# Mutating an antibody against a putative pyridoxamine 5'-phosphate oxidase domain

Target, an Actinomycetota protein with a putative pyridoxamine 5'-phosphate oxidase domain: MSVPVDIDNLDNALDEYGLSAFLVSTGDDGHPHITHVSLSICSDGLLCDIGRKTSRNASSRPSAAMFWPPIKFGGHSLIVDGVVSVAEKPEGGFQGVFKPKSAILHRSNPPSEEPTQENCSNDCRPISAKKV

Starting antibody Fv: VH: EVQLVQSGAEVKKPGSSVKVSCKASGYGLSNAEISWVRQAPGQGLEWMGVIGPLFGFINYAQKFQGRVTITADESTSTAYMELSSLRSEDTAVYYCARRDLFSKIKAPYWGQGTLVTVSS VL: NFMLTQPHSVSESPGKTVTISCTRSSGRISKYFLQWYQQRPGSAPTTVIYEGDKRPSGVPDRFSGSIDSSSNSASLTISGLKTEDEADYYCQSLGLSESIYVFGGGTKLTVL

The two are predicted to dock like this:
Amino acid sequence: MSVPVDIDNLDNALDEYGLSAFLVSTGDDGHPHITHVSLSICSDGLLCDIGRKTSRNASSRPSAAMFWPPIKFGGHSLIVDGVVSVAEKPEGGFQGVFKPKSAILHRSNPPSEEPTQENCSNDCRPISAKKV
Amino acid sequence: EVQLVQSGAEVKKPGSSVKVSCKASGYGLSNAEISWVRQAPGQGLEWMGVIGPLFGFINYAQKFQGRVTITADESTSTAYMELSSLRSEDTAVYYCARRDLFSKIKAPYWGQGTLVTVSS
Amino acid sequence: NFMLTQPHSVSESPGKTVTISCTRSSGRISKYFLQWYQQRPGSAPTTVIYEGDKRPSGVPDRFSGSIDSSSNSASLTISGLKTEDEADYYCQSLGLSESIYVFGGGTKLTVL
Repeated sequence: MSVPVDIDNLDNALDEYGLSAFLVSTGDDGHPHITHVSLSICSDGLLCDIGRKTSRNASSRPSAAMFWPPIKFGGHSLIVDGVVSVAEKPEGGFQGVFKPKSAILHRSNPPSEEPTQENCSNDCRPISAKKV
Repeated sequence: EVQLVQSGAEVKKPGSSVKVSCKASGYGLSNAEISWVRQAPGQGLEWMGVIGPLFGFINYAQKFQGRVTITADESTSTAYMELSSLRSEDTAVYYCARRDLFSKIKAPYWGQGTLVTVSS
Repeated sequence: NFMLTQPHSVSESPGKTVTISCTRSSGRISKYFLQWYQQRPGSAPTTVIYEGDKRPSGVPDRFSGSIDSSSNSASLTISGLKTEDEADYYCQSLGLSESIYVFGGGTKLTVL
């Protein structure tokens, strides 16, 4: 279950989840490409060094997702959708700026002994939704 | 080790423009975020705007939108802030501040400031 | 947009400890977007704390920063006060969704 999150409160989530995340981009064949990135915060978004394949994917398809796993067992994942702008660094390599557009906290419901068709097995906790 | 050197003090008439420069020594500008901040006499710090890394993003405080232009020239490692339609209340010290976004230490560094006096 | 509120002034004796608060008006305060600057009279600001609690090289360890989520505030704490600590102190945060920086109104620290 996914609960929308206010992007204005993303900074609070980053206090908790940190500046190490997984960036998901979409390849030419539609296959997702997932990489681990270290983030810096700047005025235009979340900055990270990216590899050649992520750079190619985001240049063609800027839509991407960023994922933080749960901090502790049974906790929530932070999932952020956004777009990536790509630039080649002067000394070689690539840089991406991930601009968040929407975010959710997601957790699978704890297992139950007898799940039913109507049982929701996921639980989502909001980080406040963006208001405008 | 990184130093920001700003252009000298200026005296301007109302209605004119001023362009303040901020030159980085030792490092280029493309991997930095540069803010412009001003301080009127006896007042606090007021953020004016920012130019992002690789010069791919520029944003201004709403108060200055339409009067301020921030630019950068990588070949000279120099950022610029131009404020137009000057008024006496624009009399202030203007600072540039730099964050190096690829460094482990992302503490901002400040230029020495440029006094701009707007008087008739 | 949000505001950062600081006390206008604080004073304390040499050798003592002072704490300067910085309270965010809307949205939750975050360490990754929070800096503290010191400005001595006639001088440019210098960074004494970045990212909420980190000290740049050359800043004495008697300067420290912290975040209190329950009061939605940051604090700059200066222990072992020295007369050279007399200055104006500003907090700064980033409004990420608007891509803006916000300064607090500043706090004048007097060391008596």

The light chain meets the target's Asp8 and a helix carrying Asp11, Asn12 and Asp15. The heavy chain covers strand residues including Ser40, Leu47 and Ala87, and both chains reach the loop around Ser43.

Antibody residues are prefixed H: (heavy) or L: (light) and numbered sequentially along each chain; target residues have no prefix. All structures and binding outcomes here come from computation, and none is measured.

## 1. L:Leu94 to Val

L:Leu94, in CDR-L3, rests against Ser43. What does a shorter hydrophobic side chain do?

Prediction: Computed binding falls far below that of the starting design. No reliable pose emerges for this mutant, so contacts cannot explain the drop.

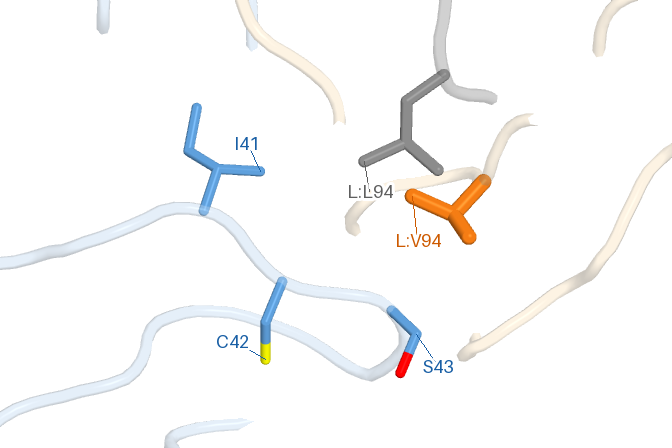
L:Leu94 to Val, with the old side chain gray, the new one orange, and target residues Ile41, Cys42 and Ser43 blue. The close-ups each come from a single predicted structure, whose polar contacts are dashed; the text counts only contacts that most of the models share.

## 2. L:Leu94 to Arg

What if the same leucine beside Ser43 becomes a long, charged arginine?

Prediction: The modelled interaction gets weaker. Arginine hydrogen-bonds to the Cys42 backbone, which may partly compensate, but leucine's size and shape seem to suit this spot better than either replacement.

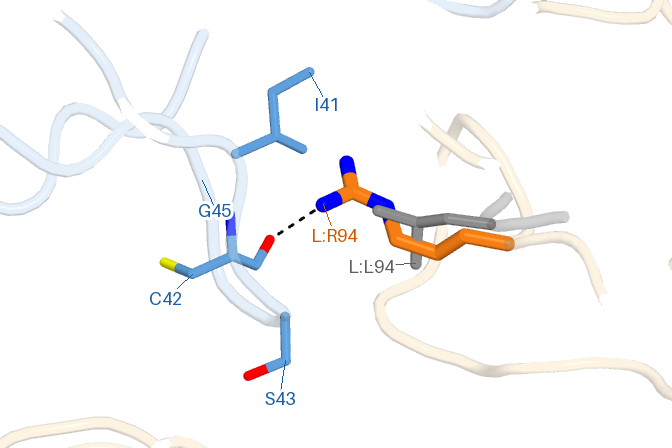
L:Leu94 to Arg, with Cys42, Ser43 and Gly45.

## 3. L:Ser30 to Lys

L:Ser30, in CDR-L1, touches Asp11 and hydrogen-bonds to its backbone and to Asp15. How does lysine fare beside these acids?

Prediction: Computed binding goes down. Lysine forms a salt bridge with Asp11 and touches Asn12, but serine's hydrogen bonds disappear, as does the one from the L:Lys31 backbone to Asp15. That network probably outweighs one charge pair.

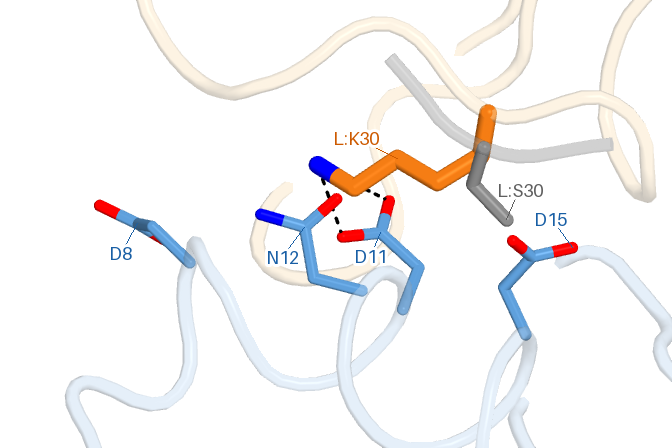
L:Ser30 to Lys, with Asp11, Asn12 and Asp15.

## 4. H:Leu101 to Phe

H:Leu101, in CDR-H3, lies against Cys42 and Leu47, and its backbone hydrogen-bonds to Ser40. What does an aromatic ring change?

Prediction: The modelled interaction gets much stronger, and this becomes the best design so far. Phenylalanine loses the hydrogen bond but covers Ser40, Cys42 and Leu47, while H:Leu54 reaches Pro90. The broad ring likely buries more of this mostly nonpolar patch.

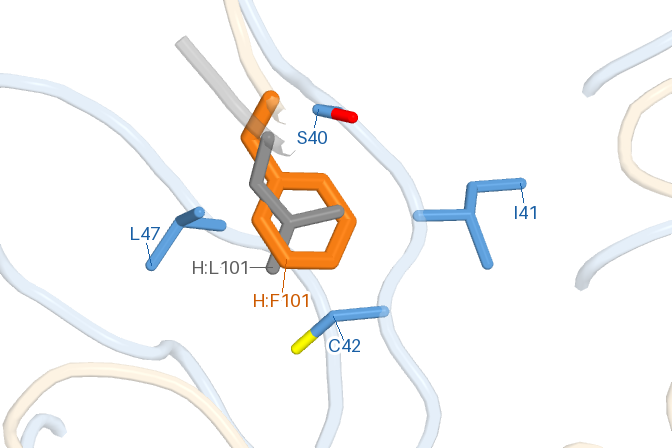
H:Leu101 to Phe, with Ser40, Cys42 and Leu47.

## 5. L:Tyr32 to Arg

L:Tyr32 contacts Leu14, Asp15, Leu19 and Ile41. What follows from trading its ring for a positive charge?

Prediction: Computed binding goes up, and the mutation is carried forward with H:Phe101. Arginine keeps those neighbours, touches Asp11, hydrogen-bonds to the Leu14 backbone and forms a salt bridge with Asp15. Its stem appears to replace the ring's packing while its tip complements the acidic helix. Among other shifts, H:Asn59 gains a hydrogen bond to Asp44.

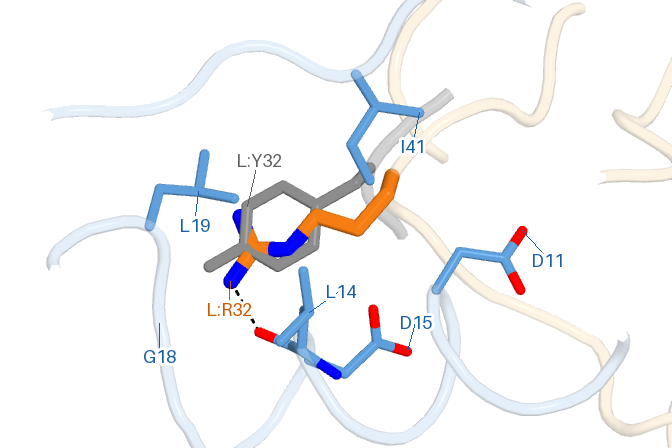
L:Tyr32 to Arg, with Asp11, Leu14, Asp15, Leu19 and Ile41.

## 6. L:Ser97 to Trp

L:Ser97 touches Ile7 and Asp8, hydrogen-bonding to the latter. How does a much bulkier residue behave here?

Prediction: The modelled interaction is weaker than in the best design so far. Tryptophan bonds to the Ile7 and Ser43 backbones and spreads over Leu10, Ile41, Gly45, Leu46 and Pro100. However, the Asp8 bond is lost, along with CDR-L1 contacts to Asn12 and the H:Asn59 bond. Accommodating the ring may displace the antibody.

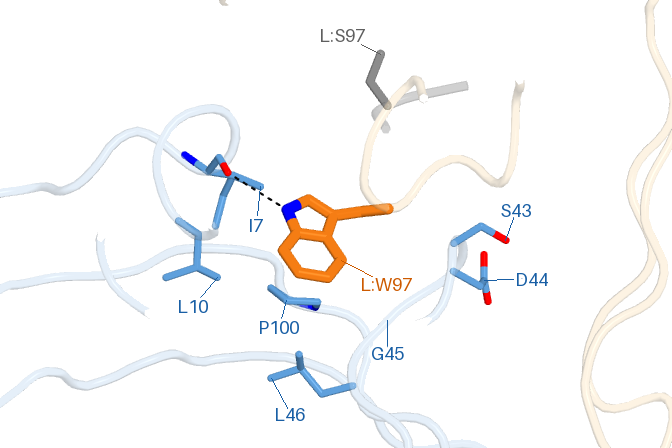
L:Ser97 to Trp, with Ile7, Leu10 and Ser43, the old binder superimposed on the new pose.

## 7. H:Asn59 to Glu

H:Asn59, in CDR-H2, hydrogen-bonds to Asp44. What happens when an acid takes its place?

Prediction: Computed binding drops sharply. Glutamate finds no lasting contact, and CDR-L1 loses hydrogen bonds to the helix. The likely cause is that a hydrogen-bond donor gives way to a charge that repels Asp44.

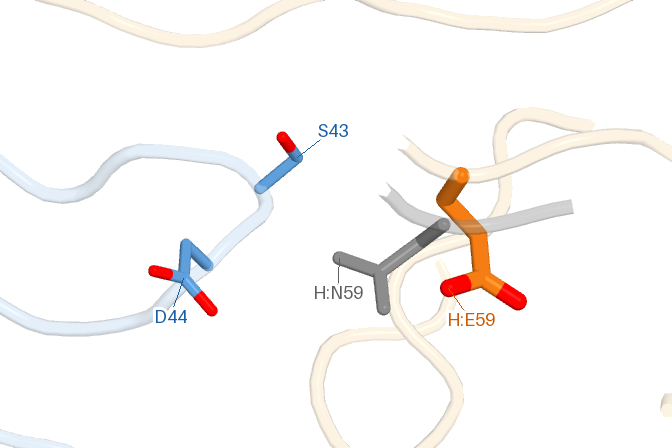
H:Asn59 to Glu, with Ser43 and Asp44.

## 8. L:Gly95 to Lys

L:Gly95 has no consistent contact with the target. What does adding a basic side chain do?

Prediction: The modelled interaction weakens. Lysine only grazes Asp8. H:Phe55 gains contacts, but H:Asn59 loses Asp44 and L:Arg32 loses Asp11. Glycine's small size or flexibility may help shape CDR-L3.

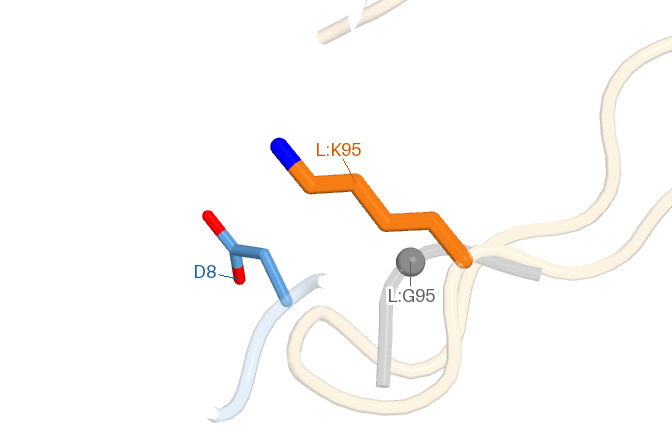
L:Gly95 to Lys, with Asp8.

## 9. H:Phe101 to Leu

H:Phe101 covers Ser40, Cys42 and Leu47. With L:Arg32 now present, what does returning to leucine do?

Prediction: Computed binding goes down. Leucine recovers the backbone hydrogen bond to Ser40, but its packing shrinks to Cys42 and Leu47, and bonds to Asp44 vanish elsewhere. Both directions of this swap suggest that the ring's coverage matters more than the Ser40 bond.

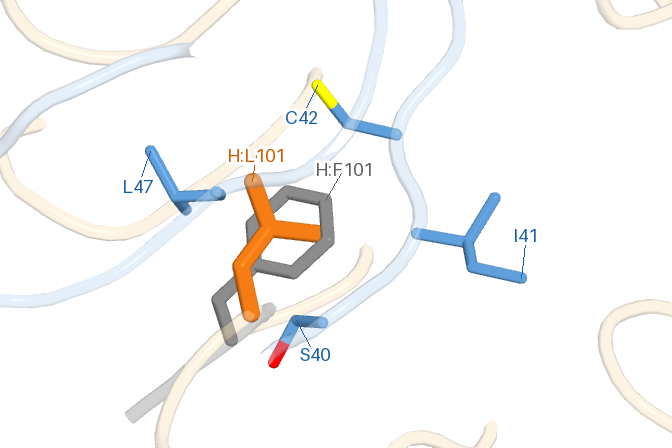
H:Phe101 to Leu, with Ser40, Cys42 and Leu47.

## 10. L:Lys31 to Tyr

L:Lys31 sits against Asp15 and hydrogen-bonds to it through the backbone. How does tyrosine compare?

Prediction: This mutant has a much weaker modelled interaction. Tyrosine scarcely reaches Asp15, and the backbone bond is gone. Lysine's charge plausibly helps hold the loop against the acidic helix.

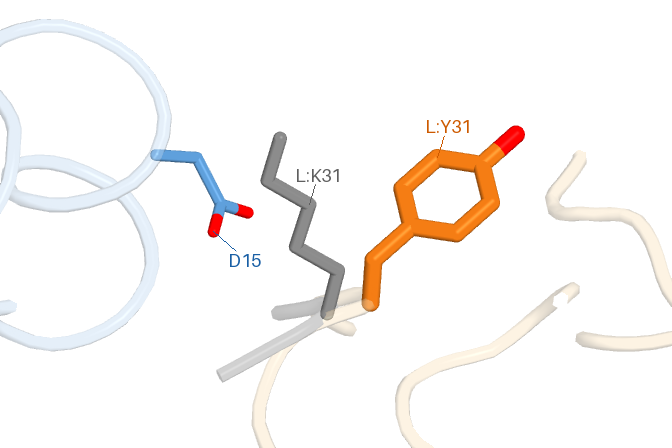
L:Lys31 to Tyr, with Asp15.

## 11. L:Ser97 to Tyr

L:Ser97 touches Ile7 and hydrogen-bonds to Asp8. What if its hydroxyl is carried on a ring?

Prediction: Computed binding goes down steeply. Tyrosine touches both residues but loses the hydrogen bond, as tryptophan does. A small polar side chain seems to fit best, with tryptophan's extra contacts perhaps softening its loss.

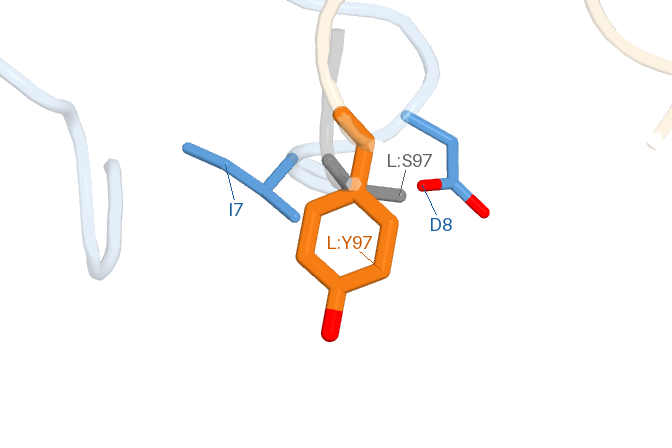
L:Ser97 to Tyr, with Ile7 and Asp8.

## 12. L:Glu98 to Tyr

L:Glu98 lies near the like-charged Asp8 in the starting design and has no stable contact in the best design so far. What does a neutral aromatic do here?

Prediction: The modelled interaction gets far weaker. Tyrosine merely brushes Asp8, while L:Arg32 loses Asp11, L:Ser99 loses the target's Lys99, and H:Asn59 loses Asp44. The effect may be indirect, through the shape of the loop.

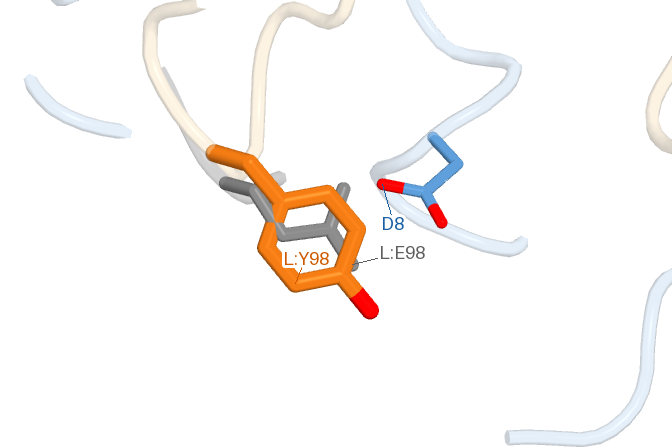
L:Glu98 to Tyr, with Asp8.

## 13. H:Gly52 to Ile

H:Gly52, in CDR-H2, has no consistent contact with the target. What does adding a branched hydrophobic side chain do?

Prediction: Computed binding rises, making this the best design so far. Isoleucine settles against Cys42, and H:Phe55 gains Ser85, Val86 and Ala87, although H:Pro53 leaves Leu47 and L:Ser99 leaves Asp44. The side chain probably fills a gap and reseats the loop.

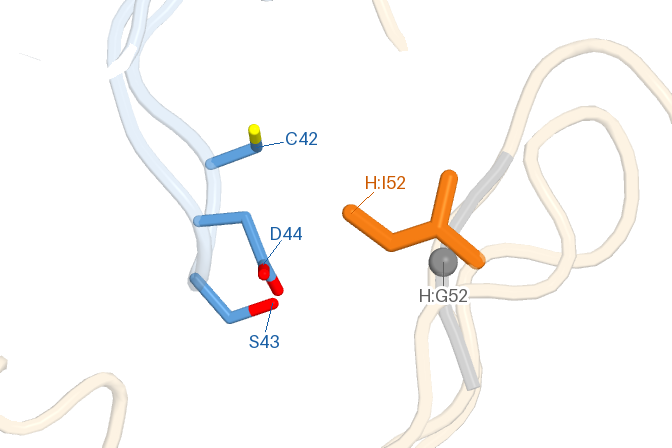
H:Gly52 to Ile, with Cys42, Ser43 and Asp44.

## 14. L:Ser99 to Asp

L:Ser99 hydrogen-bonds to the Ser43 backbone. How does aspartate fare in its place?

Prediction: The modelled interaction becomes weaker. Aspartate holds no lasting contact, H:Glu33 loses Cys42, and L:Arg28 loses Asn9. A carboxylate cannot donate a hydrogen bond as serine can, and nearby Asp44 may repel it.

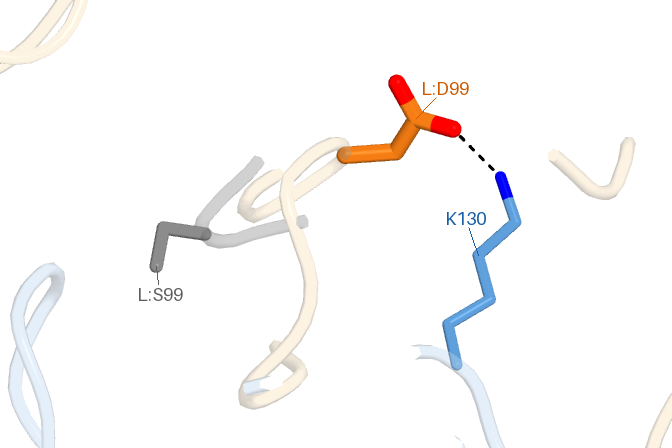
L:Ser99 to Asp, with Lys130, the old binder superimposed on the new pose.

## 15. H:Phe102 to Asn

H:Phe102 lies across the strand residues Ser38, Leu39, Ser40, Leu47 and Cys48. What happens with a small amide there?

Prediction: Computed binding stays about level, and phenylalanine is retained. Asparagine makes no persistent contact, so the contacts leave the unchanged outcome unexplained.

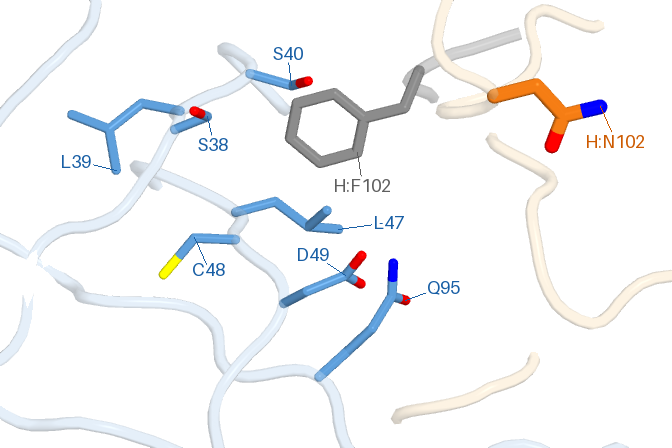
H:Phe102 to Asn, with Ser38, Leu39, Ser40, Leu47 and Cys48.

## Which design ranks highest?

The best design overall combines H:Leu101 to Phe, L:Tyr32 to Arg and H:Gly52 to Ile. Its modelled interaction is much stronger than the starting design's, and its interface is predicted with confidence.

Its sequence: VH: EVQLVQSGAEVKKPGSSVKVSCKASGYGLSNAEISWVRQAPGQGLEWMGVIIPLFGFINYAQKFQGRVTITADESTSTAYMELSSLRSEDTAVYYCARRDFFSKIKAPYWGQGTLVTVSS VL: NFMLTQPHSVSESPGKTVTISCTRSSGRISKRFLQWYQQRPGSAPTTVIYEGDKRPSGVPDRFSGSIDSSSNSASLTISGLKTEDEADYYCQSLGLSESIYVFGGGTKLTVL

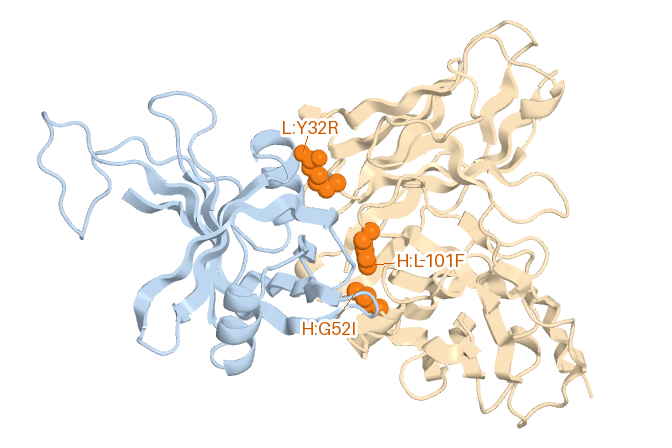
The whole complex, with the target pale blue, the antibody pale orange, and H:Ile52, H:Phe101 and L:Arg32 as orange spheres.

## What does this target want from a binder?

The predictions favor hydrophobic bulk around Cys42 and Leu47, with an aromatic ring at H:101 and isoleucine at H:52. Along the acidic helix, they favor positive side chains at L:31 and L:32 beside a small, hydrogen-bonding L:Ser30. The target's loops are best met by neutral donors, with L:Ser97 at Asp8, L:Ser99 at Ser43 and H:Asn59 at Asp44. In CDR-L3, L:Leu94, L:Gly95 and L:Glu98 also outrank the replacements tried, despite little direct contact.

The predictions argue against acids facing Ser43 and Asp44, aromatic rings at L:31, L:97 or L:98, and lysine at L:30 or L:95. An added salt bridge or a larger contact patch can still lower computed binding when the surrounding hydrogen bonds are lost.